Substitutions in a nanobody directed at a pyridoxamine 5'-phosphate oxidase domain protein

The target was a pyridoxamine 5'-phosphate oxidase N-terminal domain-containing protein from Actinomycetota.

Target sequence: MVAVRMDLDQALEFARGTQRSVLTAIRRDGRPQLSNVLHTVAPDGAVLISITADRAKYHNLRRDPWAALHVTSEDFRSYVVLEADVTLTPVATTPDDPAIDALVDYYRLAAGEHPDWTDYRRAMVADRRVLARLTPHRAYGLLERVSG

Starting nanobody, numbered sequentially along the chain: QVQLVESGGGLVQAGGSLRLSCAASGRTVSYIPVGWYRQAPGKQRELVAAINVKGKTLYGDFVKGRFTISRGNAKNTVYLQMNSLSVEDTAVYYCAATFNPGDVGVLSGDWEYDYWGQGTQVTVSS

All structures and binding outcomes described here were predicted rather than measured.

1. The first trial combined T28K and Y31H in CDR1 and left predicted affinity about the same. Threonine had only grazed target D119, whereas lysine formed a salt bridge with target D116. Histidine preserved the tyrosine's backbone hydrogen bond to target H114 and its packing against H114, P115 and D116, suggesting that this loop accepted either ring. The new salt bridge brought no evident net benefit, and the starting sequence remained the working design.

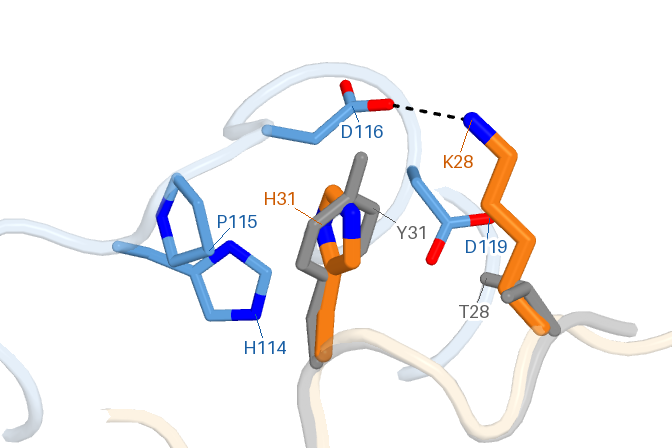
Y31H and T28K beside target H114, P115, D116 and D119, with old side chains in gray, new ones in orange and target residues in blue. The close-ups each come from a single predicted structure, whose polar contacts are dashed; the text follows the consensus of the predictions, so the two can differ.

2. R27M in CDR1, with E112V and D114Y in CDR3, was predicted to weaken binding. Binder E112 had formed a salt bridge with target R20, and binder D114 had paired with target R55 and R129, while binder R27 had made only marginal contact. Removing both carboxylates from this basic surface may have been costly, but the variant could not be placed reliably, so its contacts were unknown. It was not retained.

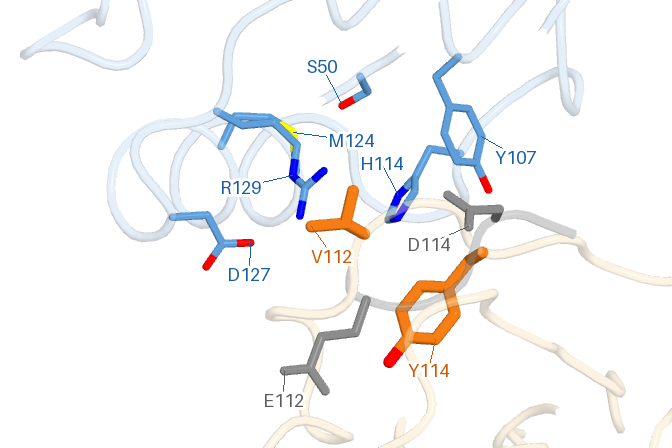
D114Y and E112V, with the old binder overlaid on the new pose, near target S50, Y107, H114, M124, D127 and R129.

3. Predicted affinity rose with N100Q and E112A in CDR3. Asparagine had lain at the edge of contact with target L38, S50, Y106 and R129; glutamine, longer by a methylene group, packed against L38. Alanine gave up the salt bridge to target R20, which was evidently dispensable here. Elsewhere, binder F99 exchanged packing on target D127 for Y120, and binder Y31 stopped packing against target H114. The glutamine's reach was a plausible but unisolated cause, and both substitutions entered the working design.

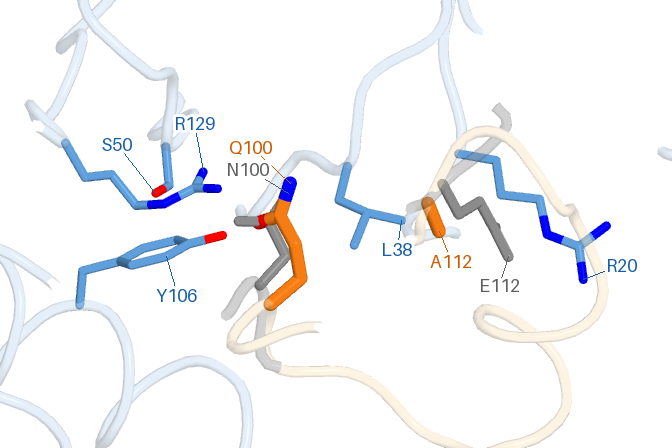
N100Q and E112A with target R20, L38, S50, Y106 and R129.

4. The CDR3 pair F99L and D114Y was predicted to be damaging. Phenylalanine had rested against Y120, A123 and M124 on a target helix, and leucine kept only A123 and M124. Tyrosine packed against target R55 but forfeited the aspartate's salt bridge to target R129. Relief of the like-charge approach to target D127 apparently did not offset these losses, and neither substitution was kept.

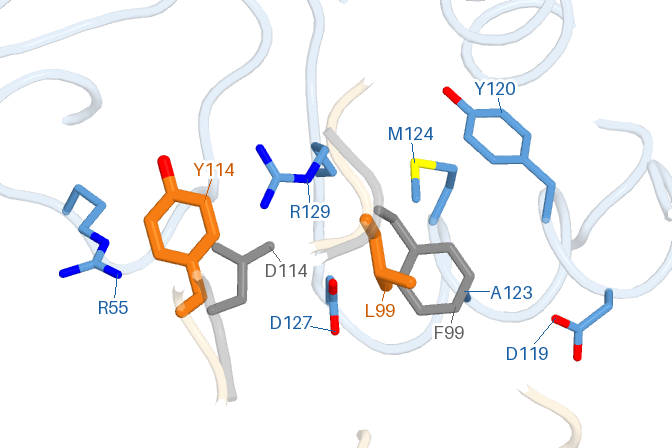
F99L and D114Y among target R55, Y120, A123, M124, D127 and R129.

5. With S108R and Y115F, both in CDR3, predicted affinity fell sharply, and no reliable binding arrangement emerged. Binder Y115 had packed against target D127 and hydrogen-bonded to it, a bond that the phenylalanine side chain cannot supply. Binder S108 had lain near target R20, where an arginine might be repelled. Either could have contributed, and the working design was unchanged.

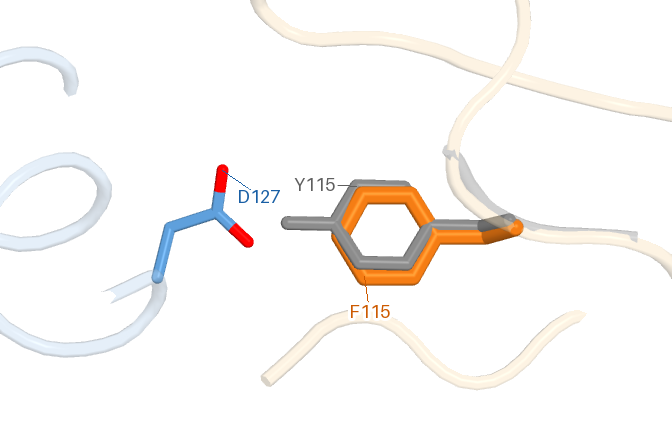
Y115F beside target D127.

6. S30G in CDR1 and Y115W in CDR3 lowered predicted affinity. Glycine brushed target D119, where serine had made no consistent contact. Tryptophan lost the tyrosine's hydrogen bond and close packing with target D127, and binder F99 lost its packing on target Y120. An aromatic ring alone therefore seemed insufficient at position 115, although added flexibility from glycine could also have mattered. The pair was set aside.

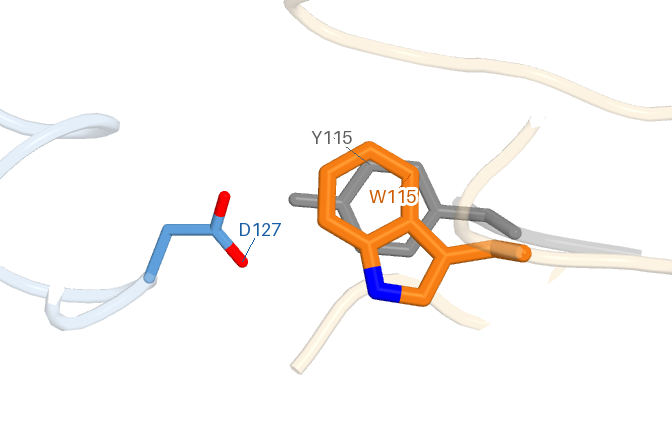
Y115W shown with target D127.

7. R27W in CDR1 and K54L in CDR2 were predicted to be severely damaging. In the working design, R27 packed against target R122 and hydrogen-bonded to its backbone, while binder K54 just reached target A111. Replacing flexible, charged side chains with hydrophobic ones may have removed useful polar contacts, but the modelled complex was too uncertain to show this. Neither substitution was carried forward.

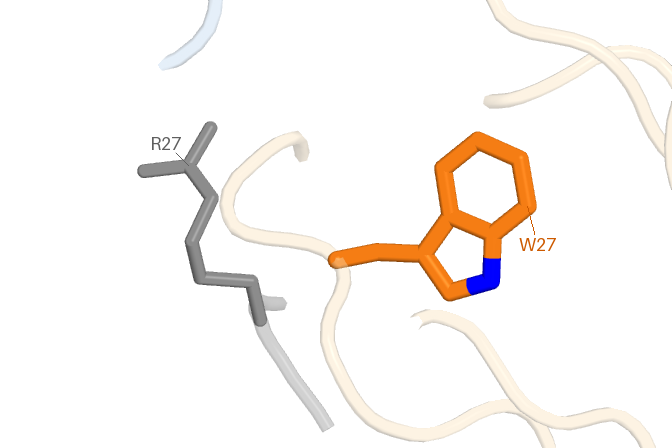
R27W, with the old binder overlaid on the new pose and no target residue near enough to draw.

8. The reversion Q100N, together with P101F in CDR3, was predicted to weaken binding. Asparagine loosened the contact with target L38. Phenylalanine kept the proline's packing on target Y106, Y107 and A110 and extended to Q19, L38 and A111, while binder F99 lost target Y120. Broader contact at position 101 thus did not ensure a better design, perhaps because proline's rigidity or glutamine's reach mattered more. The working design kept Q100 and P101.

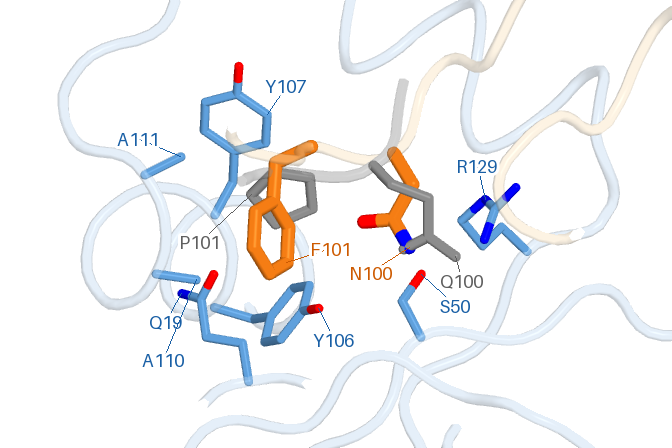
P101F and Q100N with target Q19, S50, Y106, Y107, A110, A111 and R129.

9. Predicted affinity fell when S108W and W111L were introduced into CDR3. Tryptophan at position 108 only skimmed target R20, as serine had. Binder W111 had covered target strand residues R20, N36, V37 and L38, whereas leucine reached only R20 and N36. Loss of the broad indole surface over V37 and L38 was the likelier explanation, and the variant was dropped.

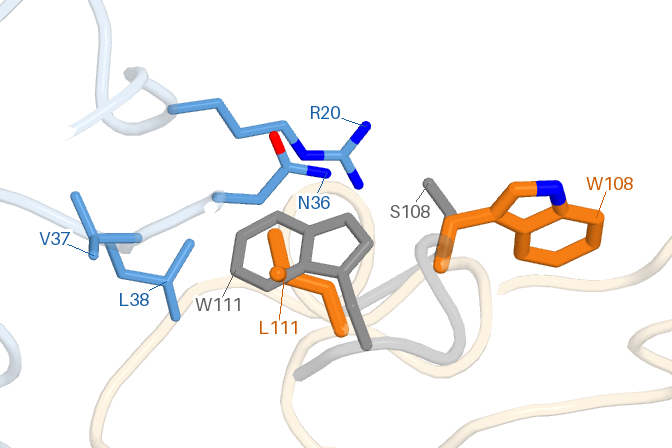
W111L and S108W against target R20, N36, V37 and L38.

10. Q100H and V106L, also in CDR3, were predicted to be damaging. Histidine maintained the glutamine's packing on target L38, but leucine lost the valine's contacts with target Q19 and L38 despite being larger. The compact, beta-branched valine may have suited the loop's shape better, although a cost from histidine could not be excluded. The working design stayed as it was.

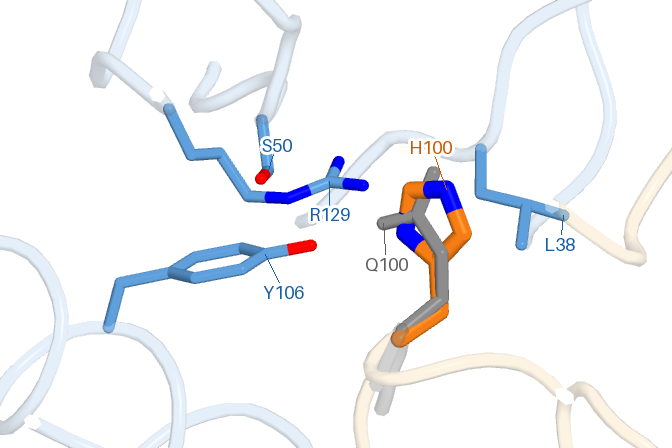
Q100H near target L38, S50, Y106 and R129.

11. P33N in CDR1 and G105S in CDR3 were predicted to be advantageous. Their own contacts did not explain this: neither residue at position 33 engaged the target steadily, and serine, like glycine, only grazed target R20. Binder Q100 did gain packing against target R129. Because replacing proline or glycine alters backbone freedom, an indirect adjustment of the loops was possible. Both substitutions joined the working design.

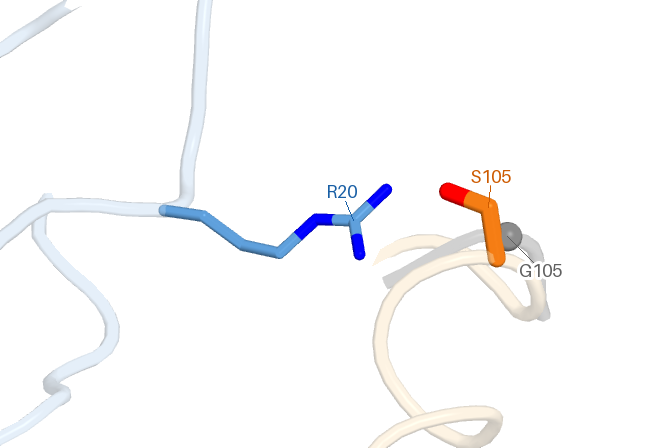
G105S beside target R20.

12. R27Y and Y31M in CDR1, combined with S105Y in CDR3, reduced predicted affinity. Binder Y27 traded the arginine's salt bridge with target D119 for packing on target R122, A123 and A126 and a hydrogen bond to the R122 backbone. Methionine preserved the contacts with target H114 and P115. Binder Y105 packed against target R20 and formed hydrogen bonds to it and to target E74, while binder D114 gained a salt bridge with target R55. However, binder F99 and Q100 lost their packing on target Y120 and R129, respectively, and binder D103 lost its backbone hydrogen bond to target Q19. The losses may have outweighed the gains, and the variant was not kept.

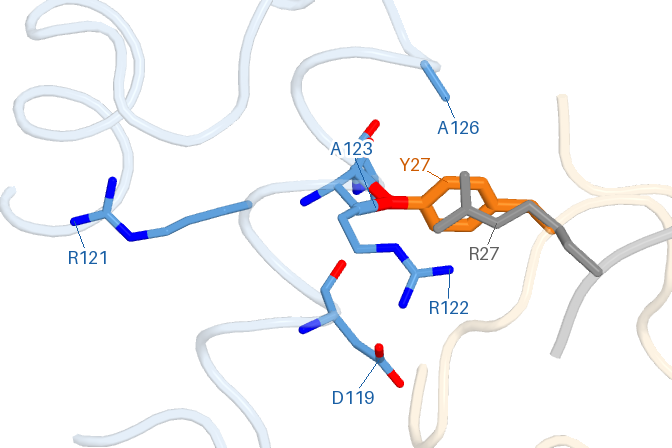
R27Y, with the old binder overlaid on the new pose, near target D119, R121, R122, A123 and A126.

13. Y31L in CDR1, with F99S and G109L in CDR3, was predicted to strengthen binding. Binder L31 kept the backbone hydrogen bond to target H114 and spread its packing from target P115 to H114, D116 and D119. Binder L109 lay against target R20, which glycine had not engaged, and binder R27 gained packing on target D119 and A123. Serine largely withdrew from target Y120, A123 and M124, and binder D114 approached the like-charged target D127. The new packing plausibly compensated, though no substitution was tested alone. All three passed into the working design.

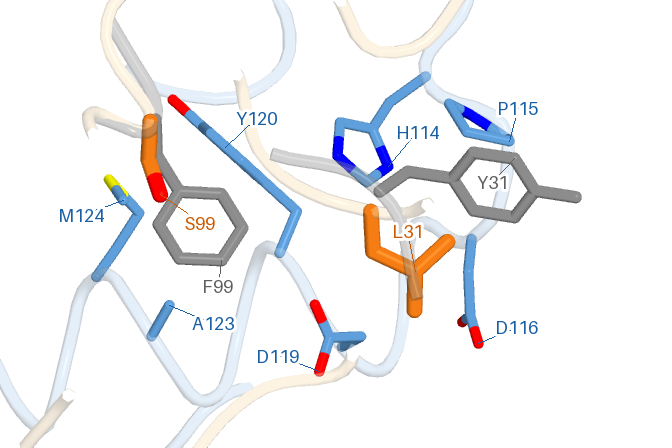
Y31L and F99S with target H114, P115, D116, D119, Y120, A123 and M124.

14. K54H in CDR2 and D114E in CDR3 were predicted to be tolerated, with little net change. Lysine had hydrogen-bonded to the backbone of target A111, and histidine bonded instead to that of target E113. Glutamate, like aspartate, paired with target R129 while lying near target D127. Binder R27 and Q100 lost packing on target D119 and R129, respectively, but conserving the polar interactions seemed sufficient. The working design was left unaltered.

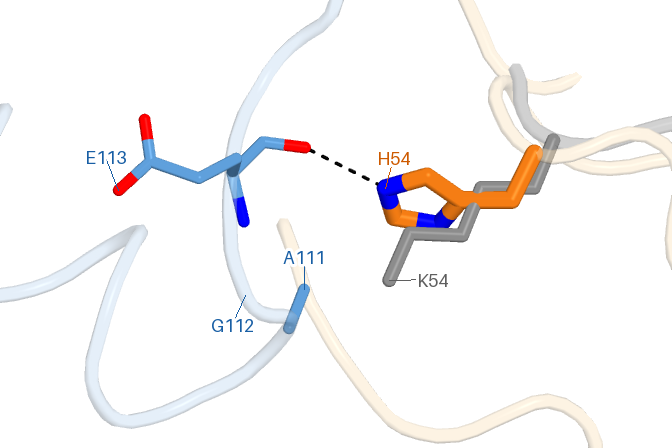
K54H alongside target A111, G112 and E113.

15. Predicted affinity fell with the CDR3 substitutions S99V and W111F. Valine packed against target M124, which serine had scarcely reached, and phenylalanine contacted target N36, V37 and L38 as tryptophan had. Binder R27 lost packing on target D119, while binder D114 moved clear of target D127. These contacts offered no clear explanation, although the smaller ring may have covered the strand less fully. Neither substitution was adopted.

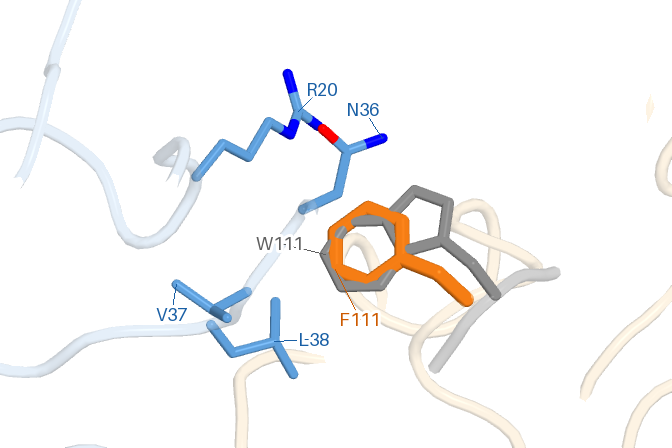
W111F against target R20, N36, V37 and L38.

16. P101N, L109G and Y115Q, all in CDR3, were predicted to weaken binding greatly. Asparagine replaced the proline's packing on target Y106, Y107 and A110 with a hydrogen bond to target Q19. Glycine gave up most contact with target R20, and glutamine lost the tyrosine's hydrogen bond to target D127. Binder R27 and Q100 also lost packing. New contacts from binder D103 and V106 to target Q19, and from binder S108 to target R20, apparently could not compensate, and the variant was discarded.

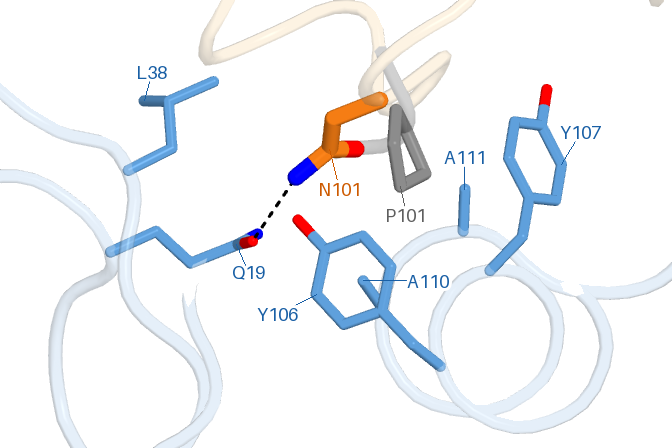
P101N among target Q19, L38, Y106, Y107, A110 and A111.

17. P101W and Y115R in CDR3 were predicted to be damaging. Tryptophan retained contact with target Y106 and A110 and added Q19 and L38, but lost Y107. Arginine, despite its complementary charge, did not take over the tyrosine's contact with target D127. In CDR1, R27 lost packing on target D119 and A123, and L31 lost its backbone hydrogen bond to target H114, suggesting a wider shift in the fit. The working design was retained.

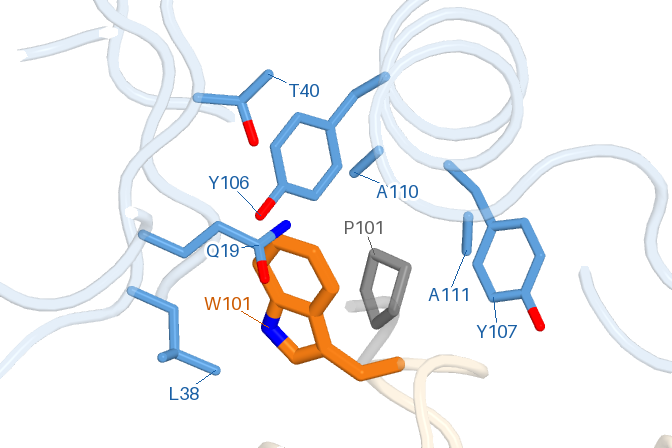
P101W among target Q19, L38, T40, Y106, Y107, A110 and A111.

The best design of the series was that of trial 13, which differed from the start by Y31L, P33N, F99S, N100Q, G105S, G109L and E112A. It ranked far above the start in predicted binding, and its interface was modelled with confidence.

Final sequence: QVQLVESGGGLVQAGGSLRLSCAASGRTVSLINVGWYRQAPGKQRELVAAINVKGKTLYGDFVKGRFTISRGNAKNTVYLQMNSLSVEDTAVYYCAATSQPGDVSVLSLDWAYDYWGQGTQVTVSS

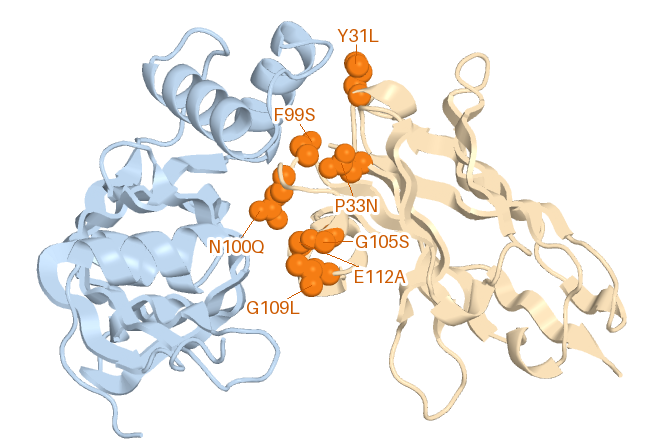
The whole final complex, with the target in pale blue, the binder in pale orange and side chains that differ from the start as orange spheres.

The predictions favored a binder whose CDR3 packed closely on the target's strands and an adjacent helix. This meant a broad tryptophan at position 111 over target N36, V37 and L38, glutamine at 100 and valine at 106 against target L38, proline at 101 against target Y106, Y107 and A110, and leucine at 109 on target R20. The preferred polar partners were tyrosine at 115 for target D127 and either acidic residue at 114 for target R129.

Outside CDR3, the predictions favored arginine at 27 paired with target D119, leucine at 31 along the target loop from H114 to D116, and a side chain at 54 able to hydrogen-bond to the target backbone. Neither the binder's acid at 112 nor its aromatic ring at 99 was required. Replacing binder R27, P101 or Y115, shrinking W111, or removing the charge at 114 always accompanied weaker predicted binding. These changes appeared best avoided, although each was made alongside others and its individual cost remained an inference.